A surface rich in lysine and arginine poses a chemical problem: its charged groups are already well solvated, so a binder must replace the water it strips away with good partners. The site studied here, on a ribosome-associated protein from Allisonella, combined such a basic loop with a helix face bearing small side chains. All structures and outcomes below are model predictions, and none was tested experimentally.

Target sequence (possibly a single domain): MKQWTIRGEYIQLDQLLKKYDVISSGGQIGSYLAENEVTLNGTPVHEKRKKIRPGDTLRLSGEDIQILGED

Starting antibody Fv: VH: QVKLQQSGAEFVKAGASVKLSCKTSGYNVLDLYVHWVKQSPGQGLEWIGEIDMENGKTNYNQKFKGKATLTVDKSSSTAYMHLNSLTSEDSAVYYCTSLDDPTPSWGQGTTVTVSS VL: DIELTQSPLSLPVSLGDQASISCTSSQSLLDDDGYGDLHWYLQKPGQSPKLLIYTVSYRASGVPDRFSGSGSGTDFTLKISRVEAADLGIYFCSQDNDKRVTFGGGTKLEIK

Co-folded model of the target and the binder:
């Protein structure tokens, strides 16, 4: 399972996807979510600024990603 | 689906203050940013600001700093907007809305009428 | 701040006509891939605004395919291929960047 790390209590979905080069700019998040399945802990996500926290499992277009804290 | 229920109409005198409420209900409401929008007579929409329902952090349109104060009561899932020093220019319909959702919910609007 | 200018202010049409509404931003909303955070709302008489088109060209749930959005950079267009009575009202464009939301001035779609 792929692992991504975040600082602090949470990161917003658009910032996370930009951080890991899934999208190249914030303007792409709307089209990305319209064209790709995203789930957070098994629940579909459509919000651009959805809070993602350490311990979450993010699924992007069939790939599971474990979210970890940097500590 | 998130639902937003706003408080009733306000009829107030110039110089007074008013506090408008926006009760949120539905799934994951504490993950919301609640936005406030002013609709002036004749159709104009102005964004006032937003508040994070979880931690109360705010972001204001500079035009409304000093006029509007956004707060949240996390335990009741209710956002508030306080408008001070009212003038006739503040007479408008005020909406709360969840603009970050691709299917945003809008409150029904609260009409504020300021008399001299 | 990013200003959005809509034209026309009022658009009288006959039912069945094609309608076209313009929104021009004071700054580019799009990056290199041609997408931006420009949205379209419809406010019917006595109702709250409702999202019609998000991210330039994507229809919100339940929006008929006779509505289409297009544009890039600073110039954006909403088209209605065949106007129905249910489409009458005021159309607003909006933008949301990482700091501020702004709205266009509105375009009233009304019967001739």
């Amino acid at each position: 399972m792929k692992q991504w790390t975040i600082r602090g209590e949470y990161i917003q979905l658009d910032q996370l996807l930009k951080k890991y080069d899934v999208i190249s700019s914030g303007g792409q998040i709307g089209s990305y979510l319209a064209e790709n399945e995203v789930t957070l802990n098994g629940t579909p996500v459509h919000e651009k600024r959805k809070k993602i926290r350490p311990g979450d499992t993010l699924r992007l277009s069939g790939e599971d990603i474990q979210i970890l804290g940097e500590d | 689906q998130v639902k937003l229920q706003q408080s009733g109409a306000e009829f107030v005198k110039a110089g007074a203050s008013v506090k408008l409420s926006c009760k949120t209900s539905g799934y994951n409401v504490l993950d919301l940013y609640v936005h406030w929008v002013k609709q002036s007579p004749g159709q104009g929409l102005e964004w006032i600001g937003e508040i994070d329902m979880e931690n109360g952090k705010t972001n204001y349109n500079q035009k409304f700093k000093g006029k509007a104060t956004l707060t949240v009561d996390k335990s009741s899932s209710t956002a508030y907007m306080h408008l001070n020093s009212l003038t006739s220019e503040d007479s408008a319909v005020y909406y709360c809305t969840s603009l970050d959702d691709p299917t945003p919910s809008w409150g029904q609007g609260t009409t504020v009428t300021v008399s001299s | 701040d990013i200003e959005l200018t809509q034209s026309p202010l009022s658009l009288p049409v006959s039912l069945g006509d094609q309608a076209s509404i313009s929104c021009t931003s004071s700054q580019s909303l799009l990056d290199d891939d041609g997408y931006g955070d420009l949205h379209w709302y419809l406010q019917k008489p006595g109702q709250s605004p409702k999202l019609l088109i998000y991210t330039v060209s994507y229809r919100a749930s339940g929006v008929p395919d006779r509505f289409s959005g297009s544009g890039s950079g600073t110039d954006f267009t909403l088209k209605i291929s065949r106007v129905e009575a249910a489409d009458l009202g005021i159309y607003f464009c909006s933008q949301d960047n990482d700091k501020r939301v702004t709205f266009g001035g509105g375009t009233k779609l009304e019967i001739k």

H: and L: mark the binder's heavy and light chains, each numbered sequentially, and unprefixed residues belong to the target. Each trial was built on the best design so far, called the reference, and compared with it.

## Trial 1

L:Tyr58→Ile replaced a CDR-L2 ring that lay against Ser31, Ala34 and Glu35 and hydrogen-bonded to Glu35. The variant was predicted to bind more weakly than the reference. No reliable pose emerged, but isoleucine presumably could supply neither the flat surface nor the hydroxyl.

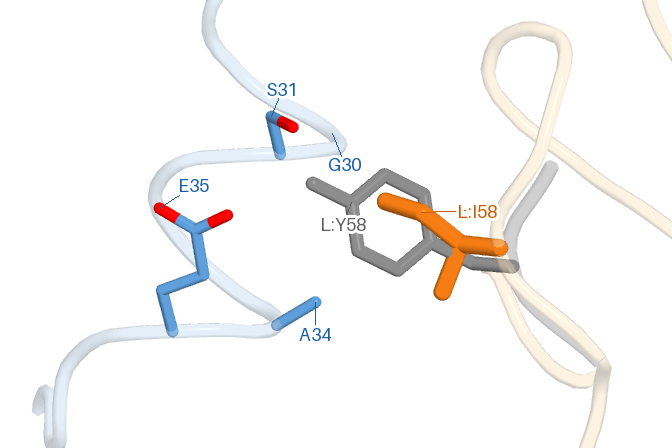
L:Tyr58→Ile near Ser31, Ala34 and Glu35, with the old side chain gray, the new one orange and target residues blue. Here and below, any dashes link polar atoms that lie close in one sampled model; the text goes by what most predictions agree on, which may be fewer bonds.

## Trial 2

H:Asn55→Asp/H:Asp100→Gly changed a CDR-H2 residue that grazed Tyr10 and Lys51 and a CDR-H3 residue salt-bridged to Arg49. The pair was predicted to reduce affinity. The binding mode was uncertain. Losing a partner for Arg49 was a plausible cause, though neither substitution was tried alone.

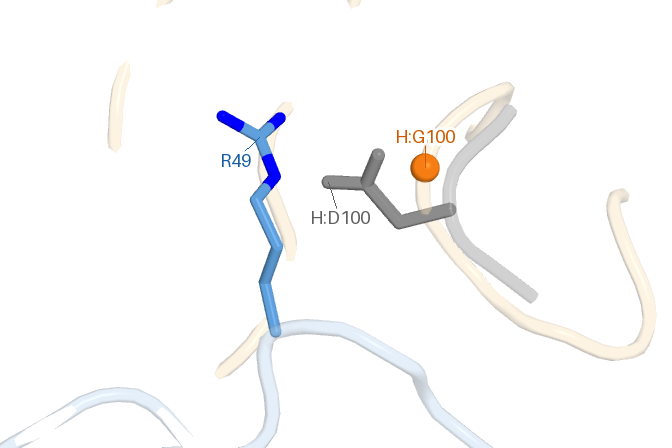
H:Asp100→Gly near Arg49, overlaid on the reference pose.

## Trial 3

H:Asp100→Trp/L:Tyr35→Gln replaced the same Arg49 partner and a CDR-L1 tyrosine that brushed Gly27. In the model, the binder fell far short of the reference and could not be placed reliably. Tryptophan removed the charge and may have crowded the loop, but its share of the loss was unknown.

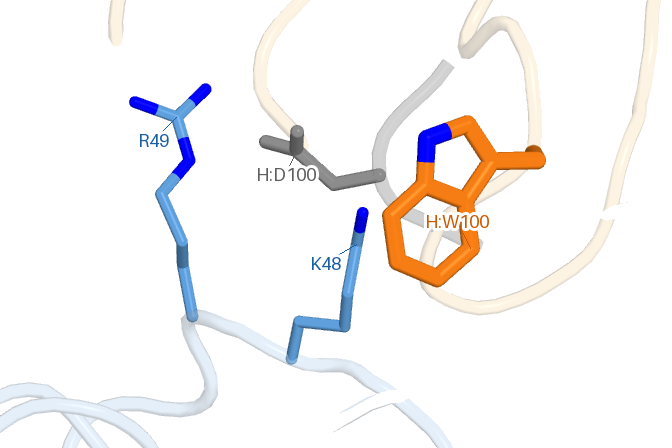
H:Asp100→Trp near Lys48 and Arg49, overlaid on the reference pose.

## Trial 4

L:Asp33→Ala/L:Tyr58→Asn changed a CDR-L1 residue with no stable contact and the tyrosine lying on the helix. Much weaker binding was predicted, with no dependable pose. Asparagine was probably too small to cover the helix, although the alanine may also have contributed.

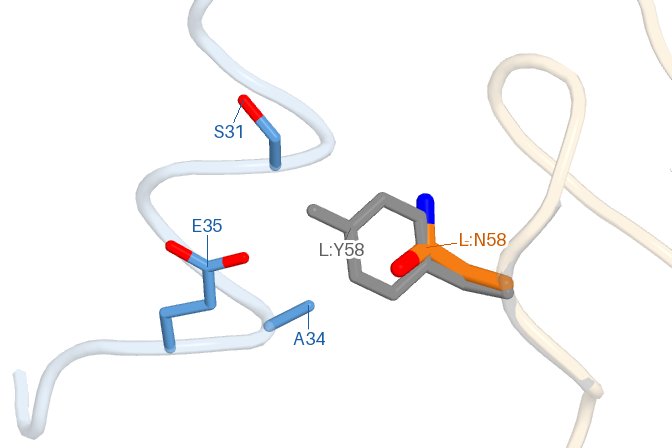
L:Tyr58→Asn near Ser31, Ala34 and Glu35, overlaid on the reference pose.

## Trial 5

L:Tyr58→Gly removed the side chain that touched Ser31, Ala34 and Glu35. It was predicted to lower affinity, and the pose was again unresolved. Hydrophobic, polar and minimal replacements had all fared worse, suggesting that the helix favored tyrosine's combination of ring and hydroxyl.

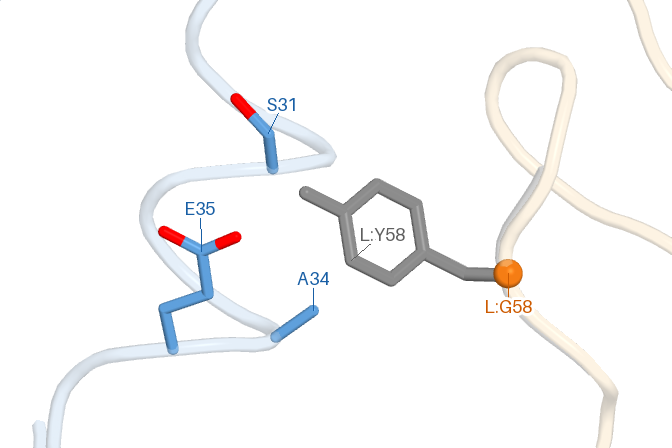
L:Tyr58→Gly near Ser31, Ala34 and Glu35, overlaid on the reference pose.

## Trial 6

H:Glu50→Gln neutralized a CDR-H2 carboxylate that formed a salt bridge with Arg49. The modelled binder greatly underperformed the reference and had no trustworthy pose. Since glutamine is nearly the same size and shape, the negative charge was probably what mattered.

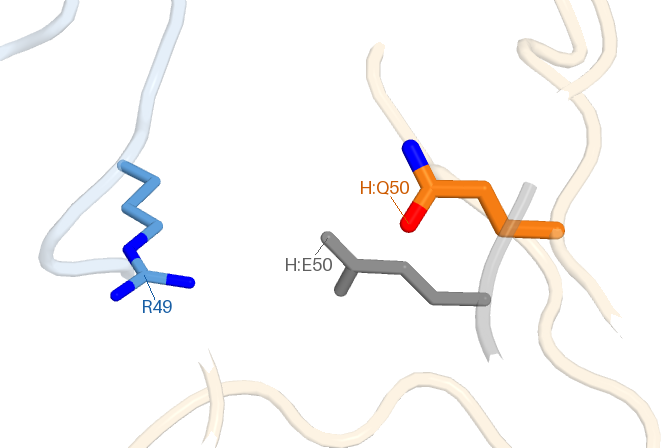
H:Glu50→Gln beside Arg49.

## Trial 7

L:Tyr35→Ile replaced the ring that brushed Gly27. Binding was predicted to be on par with the reference, so the substitution was not kept. Isoleucine made the same marginal contact, suggesting that the ring had contributed little.

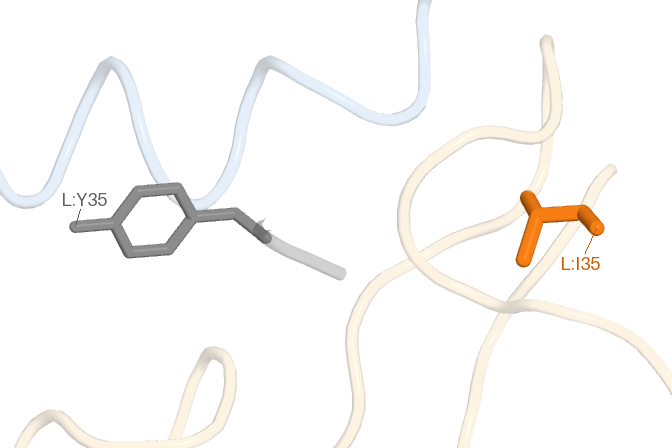
L:Tyr35→Ile, with the old binder overlaid on the new pose and no target residue near enough to draw.

## Trial 8

H:Tyr33→Asn changed a CDR-H1 residue that hydrogen-bonded to Gln12 and rested against Arg49. It was predicted to reduce affinity sharply, and no reliable pose was found. Aromatic rings make good surfaces for arginine to lie on, and a short amide probably could not stand in.

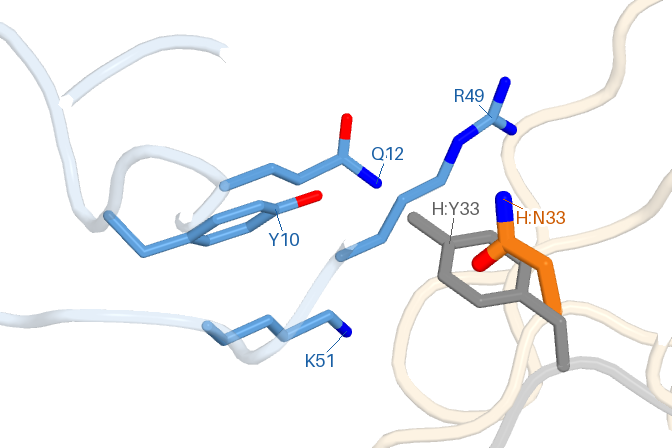
H:Tyr33→Asn among Tyr10, Gln12, Arg49 and Lys51.

## Trial 9

L:Lys99→Tyr replaced a CDR-L3 lysine with no lasting target contact. In the prediction, the binder outbound the reference and became the new one. The tyrosine hydrogen-bonded to Gln12 and Asp14 and packed against Arg49, while the salt bridge from L:Asp37 to Lys48 disappeared. The gain likely came from those new contacts, and perhaps from removing a positive charge near Arg49.

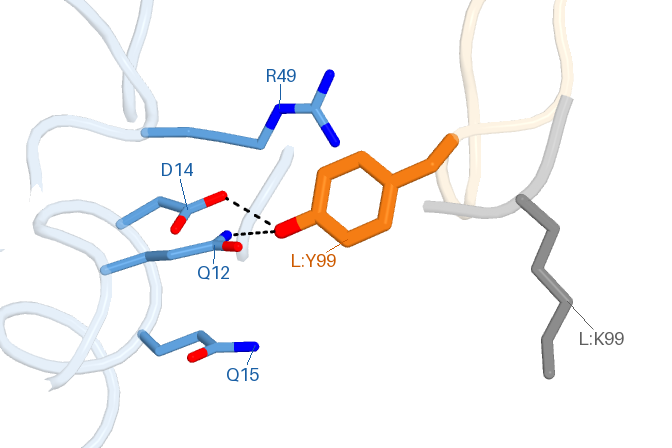
L:Lys99→Tyr among Gln12, Asp14, Gln15 and Arg49.

## Trial 10

H:Tyr33→Phe/H:Asp101→Thr changed the ring touching Gln12 and Arg49 and a CDR-H3 aspartate that had no stable contact, though it had initially sat near Glu47. Stronger binding was predicted, and both substitutions were carried forward.

H:Phe33 packed against Gln12 and Arg49 without the hydrogen bond, and H:Thr101 grazed His46 and Glu47. L:Asp37 regained its salt bridge to Lys48, while H:Asp100 lost its bridge to Arg49. Set beside the asparagine result, this suggested that H:33 needed its ring more than its hydroxyl. Threonine may have eased repulsion from Glu47, but the credit could not be divided.

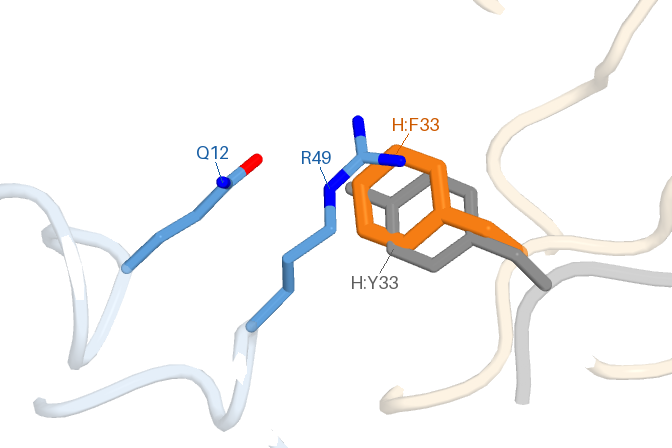
H:Tyr33→Phe beside Gln12 and Arg49.

## Trial 11

H:His35→Asp/H:Glu54→Leu changed a CDR-H1 histidine that grazed Arg49 and a CDR-H2 glutamate that bridged Lys51 and Arg53 while lying near the like-charged Glu9. The pair was predicted to reduce affinity greatly.

H:Asp35 and H:Asp100 both gained salt bridges to Arg49, but H:Leu54 only skimmed Glu9, Lys51 and Arg53. L:Tyr58 lost its packing on Ser31 and Glu35, and L:Tyr99 its hydrogen bond to Gln12. Extra acid around Arg49 apparently did not offset these losses, and may itself have disturbed the fit.

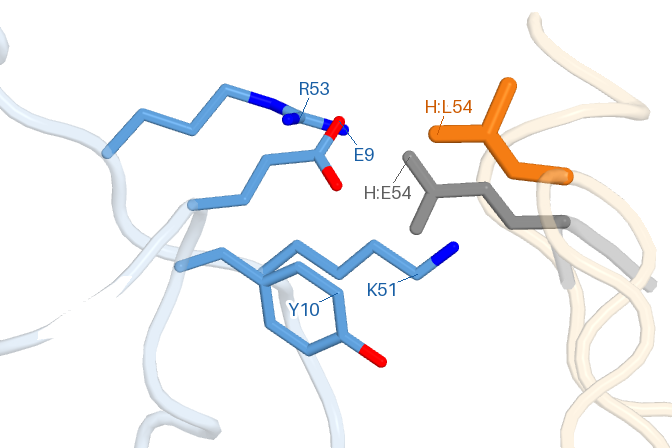
H:Glu54→Leu near Glu9, Tyr10, Lys51 and Arg53.

## Trial 12

L:Thr55→Arg lengthened a CDR-L2 side chain that sat against Gly30 and Ser31. The modelled binder fell far below the reference. Arginine hydrogen-bonded to the backbone of Gly30 and His46, but the pose shifted. H:Asp31 traded Lys50 for Arg53, and L:Tyr58 lost its Ser31 packing and Glu35 hydrogen bond while gaining a bond to the Ala34 backbone. A long cation probably fitted poorly where the helix came so close.

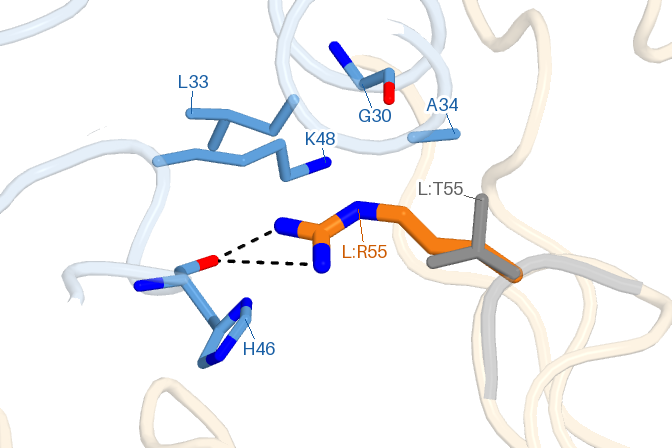
L:Thr55→Arg near Gly30, Leu33, Ala34, His46 and Lys48, with the old binder overlaid on the new pose.

## Trial 13

L:Tyr35→Thr replaced a ring that by then packed against Gln28. Predicted binding matched the reference, which stayed in place. Threonine only brushed Ser31, so the Gln28 contact seemed dispensable.

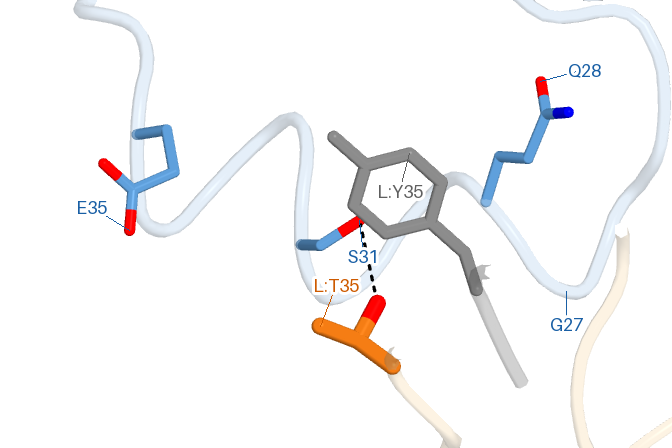
L:Tyr35→Thr near Gly27, Gln28, Ser31 and Glu35.

## Trial 14

L:Asp31→Gln changed a CDR-L1 residue hydrogen-bonded to Ser25. It was predicted to preserve affinity and was not adopted. Glutamine made only slight contact with Ser25, suggesting that the original bond was worth little more than a bond to water.

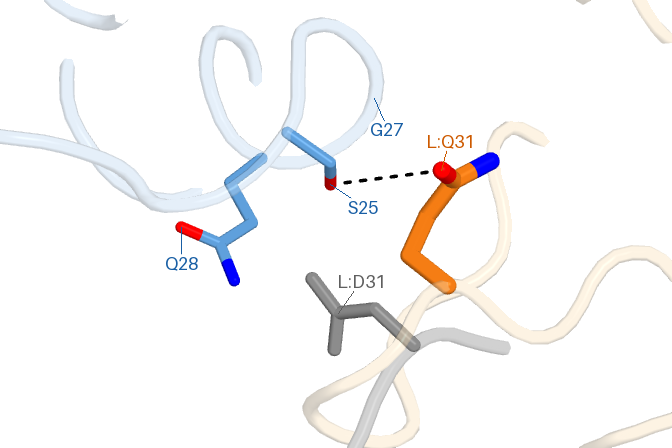
L:Asp31→Gln near Ser25, Gly27 and Gln28.

## Trial 15

H:Pro102→Val/L:Tyr35→Asp changed a CDR-H3 proline resting on His46 and the tyrosine against Gln28. The modelled binder outperformed the reference, and both substitutions were retained.

H:Val102 packed against Leu33 and formed a main-chain hydrogen bond with His46, while L:Asp35 scarcely reached Gln28. H:Asp100 regained Arg49, H:Asp31 came up against the like-charged Glu47, and the contacts of L:Asp37 with Lys48 and L:Tyr58 with Ala34 were lost. Valine has the backbone NH that proline lacks, and L:35 had been indifferent to single changes, so valine was the likelier contributor, though it was never isolated.

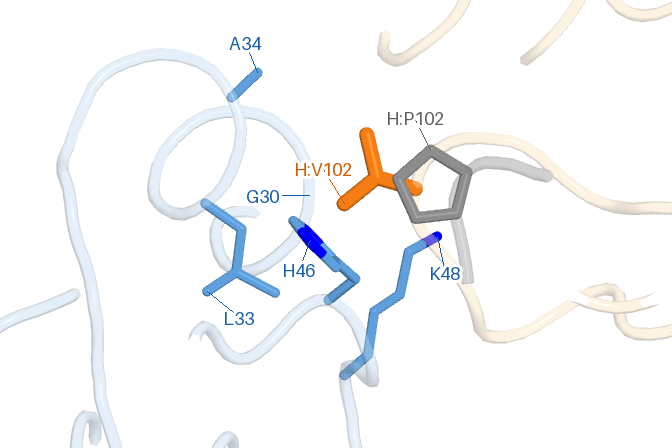
H:Pro102→Val among Gly30, Leu33, Ala34, His46 and Lys48.

## Trial 16

L:Tyr54→Phe removed the hydroxyl from a framework ring lying on Gly30 and Ala34. Stronger binding was predicted, and the variant became the reference. Phenylalanine kept both contacts and added Ser31, which L:Thr55 now also packed against. Shedding a hydroxyl with no hydrogen bond to the target may have let the ring settle closer.

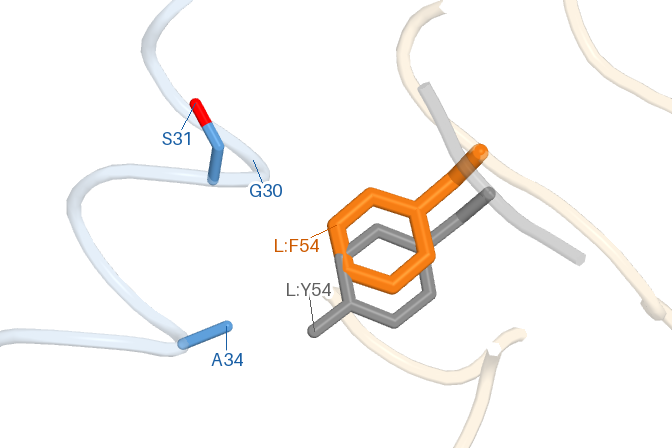
L:Tyr54→Phe against Gly30, Ser31 and Ala34.

## Trial 17

L:Gly36→Leu/L:Tyr99→Glu changed a CDR-L1 glycine that brushed Gly27 and the tyrosine engaging Gln12, Asp14 and Arg49. The pair was predicted to reduce affinity and was dropped. Neither new residue held a stable contact. Packing of L:Thr55 on Ser31 and L:Tyr58 on Glu35 was lost, despite new contacts elsewhere with Ser25, Ala34 and Thr43. Like lysine before it, glutamate failed to engage from L:99, so the missing tyrosine was a plausible cause, though leucine may have shared it.

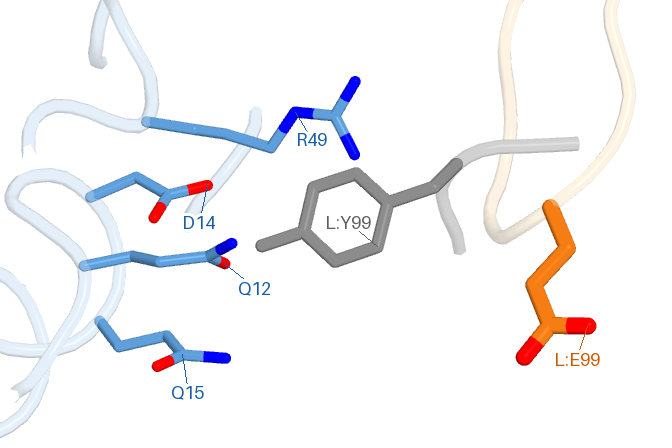
L:Tyr99→Glu near Gln12, Asp14, Gln15 and Arg49.

## What the predictions favor

The best design came from trial 16 and carried H:Tyr33→Phe/H:Asp101→Thr/H:Pro102→Val/L:Tyr35→Asp/L:Tyr54→Phe/L:Lys99→Tyr. It was predicted to bind far better than the starting Fv, with a confidently modelled interface.

Final sequence: VH: QVKLQQSGAEFVKAGASVKLSCKTSGYNVLDLFVHWVKQSPGQGLEWIGEIDMENGKTNYNQKFKGKATLTVDKSSSTAYMHLNSLTSEDSAVYYCTSLDTVTPSWGQGTTVTVSS VL: DIELTQSPLSLPVSLGDQASISCTSSQSLLDDDGDGDLHWYLQKPGQSPKLLIFTVSYRASGVPDRFSGSGSGTDFTLKISRVEAADLGIYFCSQDNDYRVTFGGGTKLEIK

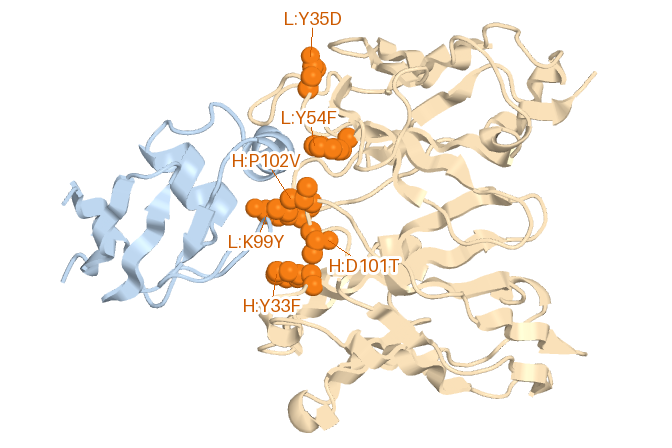
The final complex, with the target pale blue, the binder pale orange and side chains that differ from the start as orange spheres.

The predictions favored surrounding Arg49 with both acids and rings: carboxylates at H:50 and probably H:100, an aromatic at H:33, and tyrosine at L:99, which also reached Gln12 and Asp14. H:Asp31, H:Asp52 and H:Glu54 paired with Lys50, Lys51 and Arg53, though none was varied alone. In CDR-H3, the favored design had neutral H:Thr101 and a valine at H:102 that touched Leu33 and bonded to the His46 backbone.

The helix favored close packing, with phenylalanine at L:54, a compact residue at L:55 and tyrosine at L:58. The peripheral positions L:31 and L:35 tolerated change. The substitutions to avoid were those that neutralized the acids facing the basic loop, removed the rings at H:33, L:58 or L:99, or pushed a long cation against the helix.